# Editing a Minibinder for Adenylylsulfate Kinase

Our starting design is a 71-residue minibinder that rests two helices and their connecting loop against adenylylsulfate kinase from Gammaproteobacteria. All structures and binding changes here are computed, not measured.

Target: MSQAEKSSYWDSFYSSRKRGAPAYPSQFAAFAVNELADVDGVIEFGCGNGRDSEFFAACGFDLLGLDASVEAIELCRSRSAHEHTRYVQCLAGAARDEIKGFLENKRKVAVYARFFLHAIDESEAGAFLDLLSVLLPAQSQVFFEYRTTDDAEQEKIFGTDHYRRYVDHRVMVADIERAGFHVTYQIEGRGLAKFRDEDAKVGRCVALKK

Starting binder: DLKEIIKEIAEDYTNPNYLLIGIKWLVYKAKPKNPEIFEELKKIRKEFKEGKITESELRRDLKEIIKKYFK

Predicted starting complex, target first:
Amino acid sequence: MSQAEKSSYWDSFYSSRKRGAPAYPSQFAAFAVNELADVDGVIEFGCGNGRDSEFFAACGFDLLGLDASVEAIELCRSRSAHEHTRYVQCLAGAARDEIKGFLENKRKVAVYARFFLHAIDESEAGAFLDLLSVLLPAQSQVFFEYRTTDDAEQEKIFGTDHYRRYVDHRVMVADIERAGFHVTYQIEGRGLAKFRDEDAKVGRCVALKK
Amino acid sequence: DLKEIIKEIAEDYTNPNYLLIGIKWLVYKAKPKNPEIFEELKKIRKEFKEGKITESELRRDLKEIIKKYFK
């Protein structure tokens, strides 16, 4: 799928979900805020409508929110009331300069990506991890949550119209470590991302940049 | 919609530490619109944080707020 097709797909996705979008943080964001270790800011990849970004900003963190969808970023910008937030439309592969700018005058940061890694292909995920490894200061944290392979049996809704891949949790943990991170927490299971009548099987990783 | 947010946090947040964070968010959202709900949320959050009520009692109290203010 081309970059333009991926961008168009996410624009359509956010349009179709505008009425049902949650106005409170995800459970993963609630988990992550308790695990942040003296970071100077938060970068969210795949920030969507700003659900979790606005929560981190309300908690007082400098925030950079990145998403490929122009509609999502416009919504974030229209809703944000926090001077220490910045929302930028870009693909993860084009985020180098935005990340570098955000890192100026910061000792370390957290990178947060919820339901992002399963929505990009394996090559893009590898390039994403490599980019973070190159750019992030030592002791920066990464927080990843993604749907895993068992969720594929429930995936007919996503598999018909949308790019996604099924993430093997053990492989993802290994890839994070190979990229130069030390995984400090990982879990795979249900009940972690429960939302109304859905309870996807997900993997979570928290890691430190070496 | 404050009612729906309270309901979903009480039902969907599976860990008491997440509940504590979610209730802090509810307090933030309730203060400008619903001062009575704000005070009740603040009270039950404090009681739970201090160990005076259990996780089950906290979830019950959140649901009782829904019954009291959103019939």

On helix 1, binder I5 and E8 meet target Y24, while E8 and D12 form salt bridges with target R196 and K194, respectively. The binder's loop residues Y13 and T14 engage target Q27. On helix 2, binder Y18, I21 and W25 cover a largely nonpolar patch including target A30, V33 and F55.

## Y18H

Q: What would you expect Y18H to do to binding?

A: Probably nothing, by prediction, so the starting design remains the current lead. Histidine keeps tyrosine's contacts with target Q27, A30 and F31 but loses the hydrogen bond to R204, suggesting that bond is dispensable.

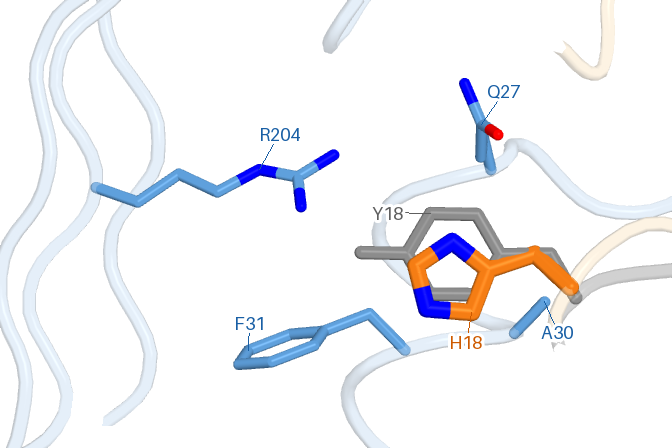
Y18H beside target Q27, A30, F31 and R204, with the old side chain gray, the new orange and the target blue. The close-ups each come from a single predicted structure, whose polar contacts are dashed; the discussion ignores those that don't recur across predictions.

## T14R

Q: Does T14R reduce affinity?

A: Yes, predicted affinity decreases, and we discard it. Threonine hydrogen-bonds to target Q27 and the G191 backbone. With arginine, no reliable placement emerges; perhaps the long side chain cannot fit this loop position.

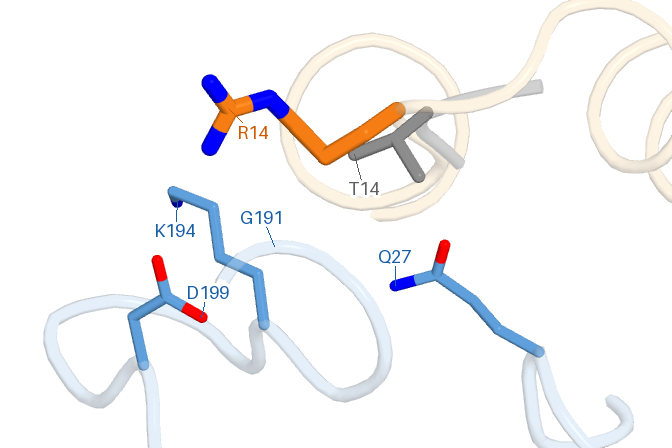
T14R with target Q27, G191, K194 and D199.

## I5D

Q: Judge the I5D design: does binding drop?

A: No, computed binding climbs, and I5D is carried forward. Both side chains touch target Y24. Elsewhere, binder T14 gains contact with target K194 and binder I21 leaves target N34. These shifts do not clearly explain the gain.

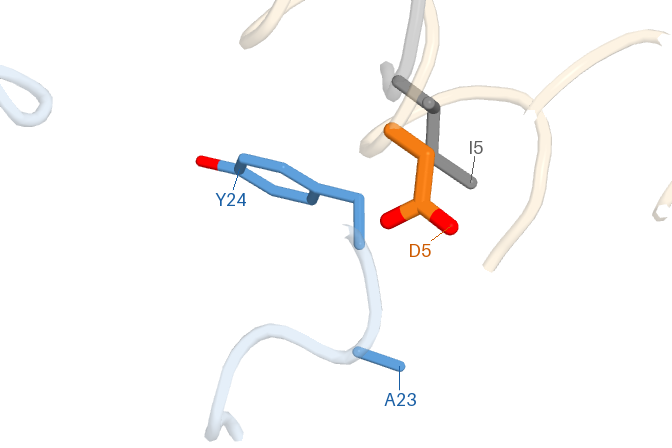
I5D with target A23 and Y24.

## Y28F

Q: What should Y28F do to binding?

A: Probably weaken it, the prediction says, so tyrosine stays. On helix 2, it lies against target A58 and hydrogen-bonds to H82. Phenylalanine lacks the hydroxyl and only grazes A58; either loss could matter.

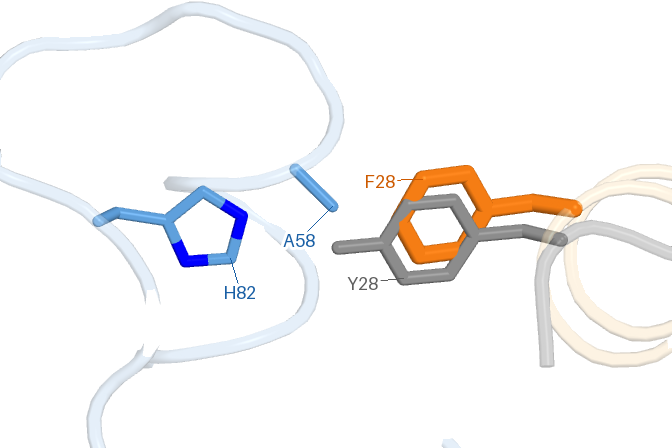
Y28F with target A58 and H82.

## Y18S

Q: Does Y18S lower affinity?

A: No, modelled affinity increases, and we keep it. Serine touches only target Q27, giving up A30, F31 and R204. Binder Y13 now reaches target S26 and A30, although binder Y28 loses its bond to target H82. A smaller side chain may let the neighbouring loop settle better.

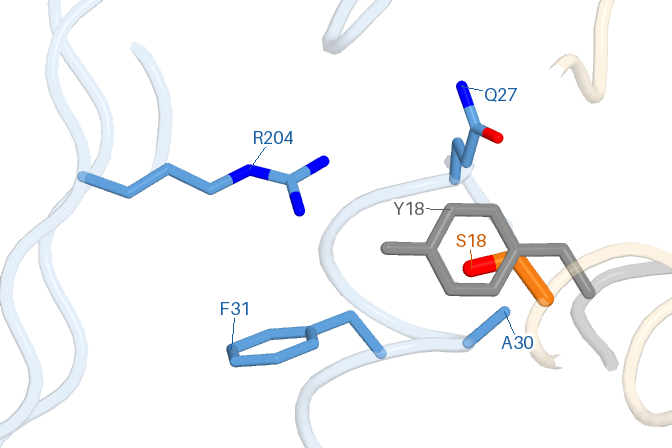
Y18S with target Q27, A30, F31 and R204.

## W25V

Q: Judge W25V: does binding drop?

A: Yes, predicted binding drops sharply, so tryptophan stays. Its broad ring spans target A23, Y24, P25 and F55. Valine probably cannot cover that surface, and the design finds no convincing pose.

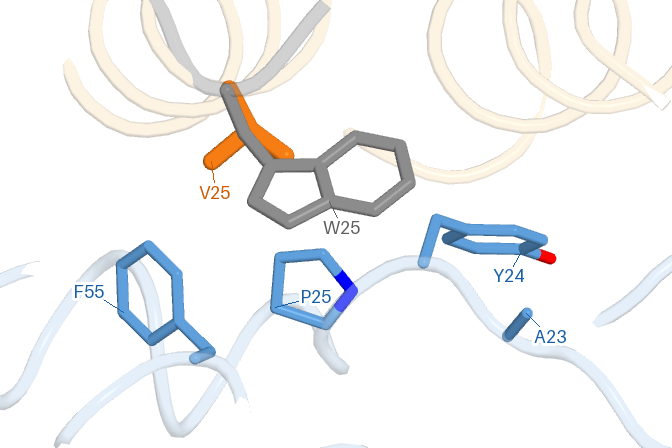
W25V laid onto the earlier design's pose, with target A23, Y24, P25 and F55.

## D12I + S18A

Q: What would you expect from D12I + S18A?

A: Much weaker predicted binding, so neither is kept. Isoleucine still touches target K194 but loses aspartate's contact with F195 and hydrogen bond to the R196 backbone. Alanine, like serine, touches target Q27. Removing an acid from this basic patch is the likelier cause, though neither edit is tested alone.

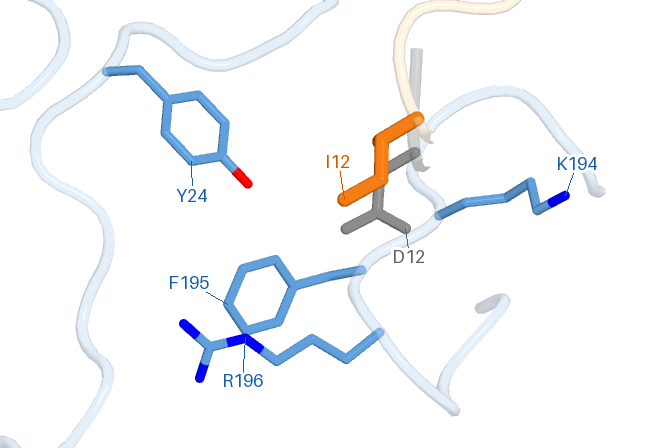
D12I with target Y24, K194, F195 and R196.

## E11R

Q: Does E11R reduce affinity?

A: No, computed affinity seems steady, and the current lead stands. Position 11 on helix 1 trades a backbone hydrogen bond to target K194 for glancing contact with K194 and R196. Its charge apparently matters little.

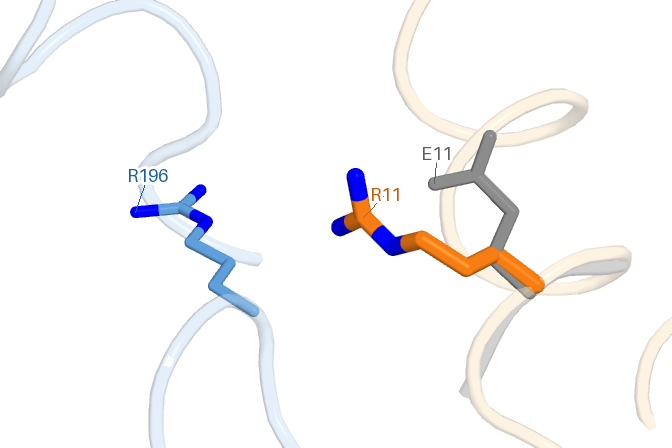
E11R with target R196.

## Y13F + N17K

Q: Judge Y13F + N17K: does binding drop?

A: No, it is predicted to hold steady, and the current lead is unchanged. Phenylalanine retains target Y24 and Q27 but loses A30 and the hydrogen bonds to the P25 and S26 backbone. Position 17 only brushes target N34 either way. The ring may matter more than its hydroxyl, unless lysine offsets a loss.

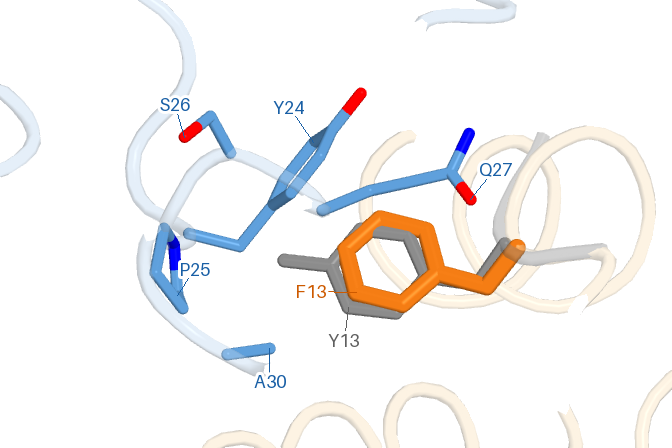
Y13F with target Y24, P25, S26, Q27 and A30.

## E8D + I21V

Q: What should E8D + I21V do to binding?

A: Probably strengthen it, by prediction, and both are carried forward. Aspartate preserves the hydrogen bond to target Y24 and the salt bridge to R196. Valine keeps target A30, V33 and F55 while releasing N34. Binder W25 gains target A58 and a bond to the A23 backbone. Shorter side chains may allow closer seating, but we cannot divide the credit.

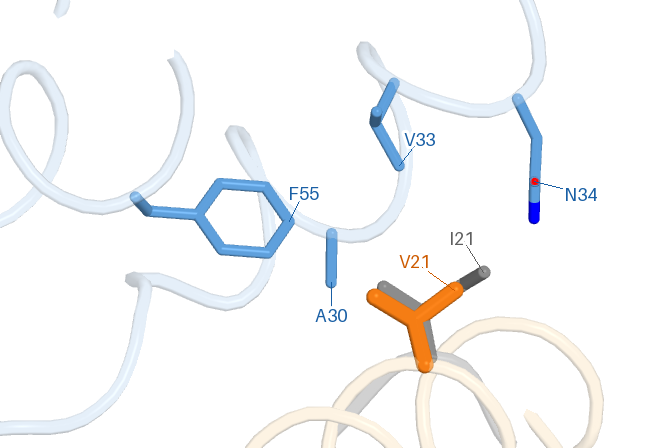
I21V with target A30, V33, N34 and F55.

## E4K + Y13R

Q: Does E4K + Y13R lower affinity?

A: Yes, predicted affinity falls steeply, and both are discarded. Previously, binder E4 on helix 1 skims target R19 and R196, while Y13 nestles among target Y24, Q27 and A30. Now no dependable pose emerges. Charge repulsion, the missing ring or both could be responsible.

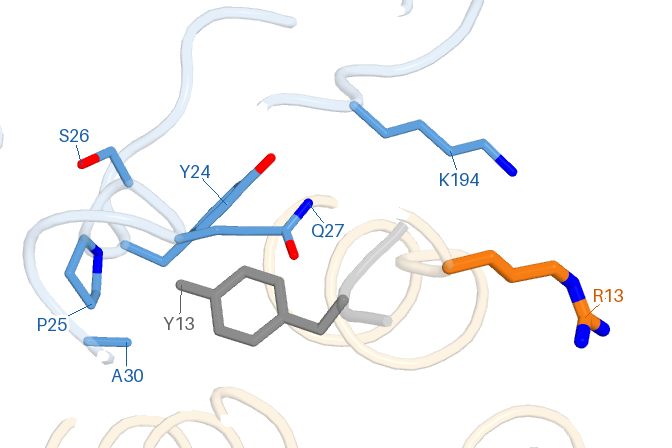
Y13R laid onto the earlier design's pose, with target Y24, P25, S26, Q27, A30 and K194.

## D8N + Y13H

Q: Judge D8N + Y13H: does binding drop?

A: Yes, modelled binding drops, so neither is kept. Neutral asparagine loses the salt bridge to target R196 and the hydrogen bond to Y24. Histidine keeps target Q27 and the P25 backbone bond but leaves Y24 and A30. Either edit could explain the decline.

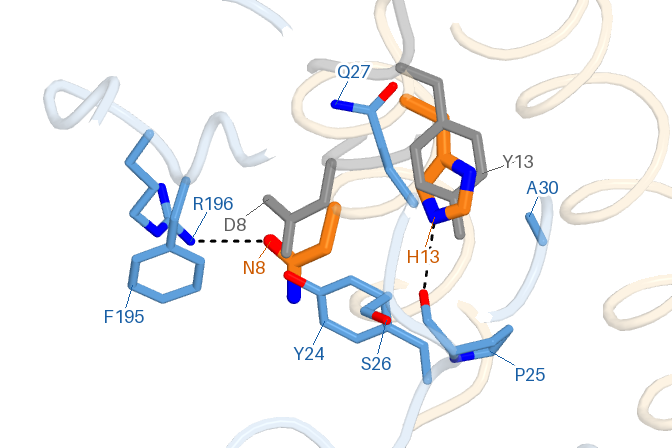
D8N + Y13H with target Y24, P25, Q27, A30 and R196.

## V21F

Q: What would you expect V21F to do?

A: It is predicted to weaken binding greatly, so valine stays. Phenylalanine adds target N34 to valine's contacts, but binder W25 loses its bond to the target A23 backbone. Since isoleucine and valine both fit, the bulkier ring may wedge helix 2 away.

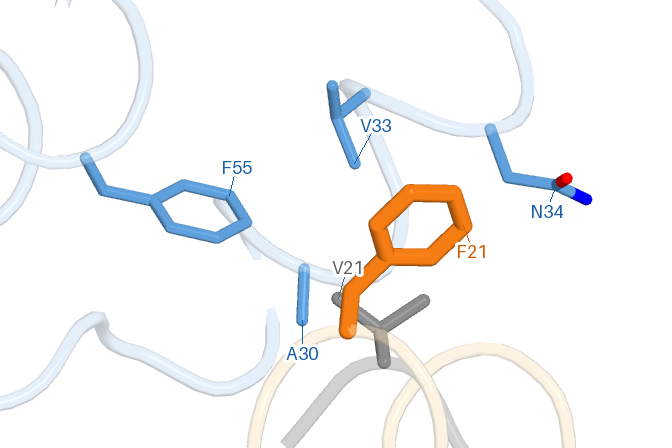
V21F with target A30, V33, N34 and F55.

## N15D + N17K

Q: Does N15D + N17K reduce affinity?

A: No, predicted affinity increases, and the pair joins the current lead. Loop position 15, previously without steady contact, now hydrogen-bonds through its backbone to target Q27, while binder D12 loses such a bond. Position 17 still just brushes target N34, and binder Y13 regains target S26. The loop may sit better, but neither edit is isolated.

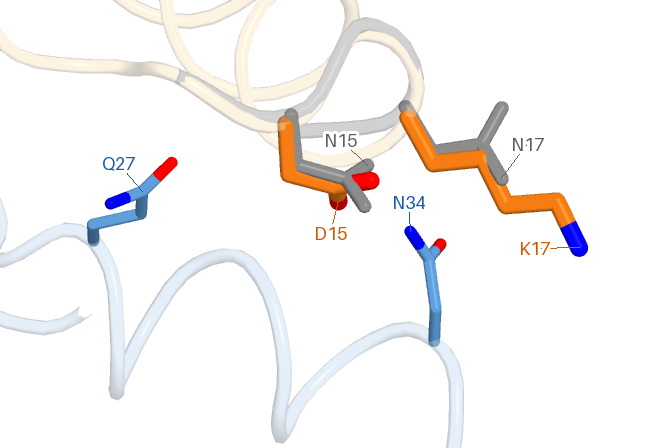
N15D + N17K with target Q27 and N34.

## Y13P + Y28H

Q: Judge Y13P + Y28H: does binding drop?

A: Yes, computed binding drops heavily, and we discard both. No trustworthy pose replaces the contacts of binder Y13 with target Y24, S26, Q27 and A30, or of binder Y28 with target A58. Proline removes the aromatic ring and may distort the loop, though histidine could contribute.

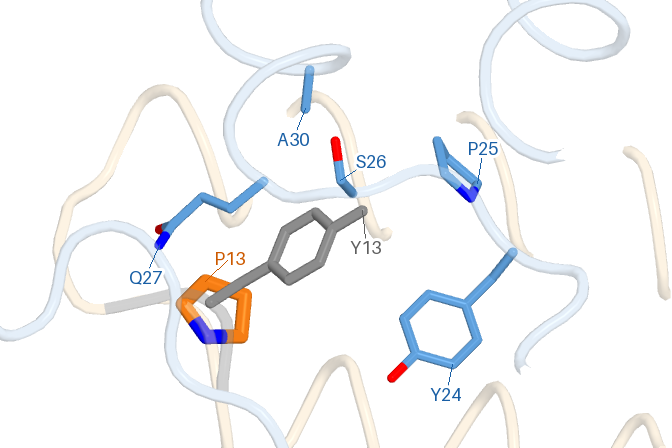
Y13P laid onto the earlier design's pose, with target Y24, P25, S26, Q27 and A30.

## S18R + Y28F

Q: What should S18R + Y28F do to binding?

A: Weaken it greatly, by prediction, so neither is kept. Arginine touches target A30 and F31 instead of Q27, and phenylalanine loses target A58. Binder Y13 also leaves target S26. A long, charged side chain may unsettle the loop, but Y28F alone is already unfavourable in an earlier design.

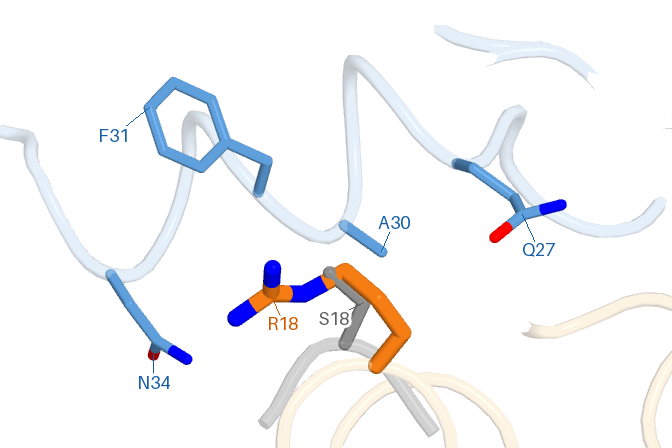
S18R with target Q27, A30, F31 and N34.

## What the target wants

The best design carries I5D + E8D + N15D + N17K + Y18S + I21V. It has a confidently modelled interface and far better predicted binding than the start.

Final binder: DLKEDIKDIAEDYTDPKSLLVGIKWLVYKAKPKNPEIFEELKKIRKEFKEGKITESELRRDLKEIIKKYFK

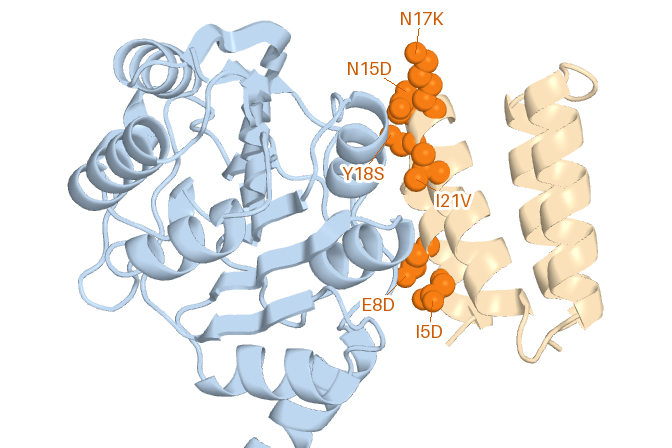
The whole final complex, target pale blue and binder pale orange, with side chains that differ from the start as orange spheres.

The predictions favor acids at binder positions 8 and 12, facing target K194 and R196, and aspartate over isoleucine at 5. In the binder's loop, they favor tyrosine or perhaps phenylalanine at 13, against target Y24 and Q27, and threonine at 14. On helix 2, they favor small serine at 18, a compact aliphatic side chain at 21 against target A30, V33 and F55, tryptophan at 25 over target P25 and F55, and tyrosine at 28 beside target A58.

They argue against arginine at binder position 14, phenylalanine at 21 or 28, and shrinking W25 to valine. Paired edits also warn, less certainly, against neutralising 8 or 12, placing positive charge at 4 or 18, and putting arginine, histidine or proline at 13.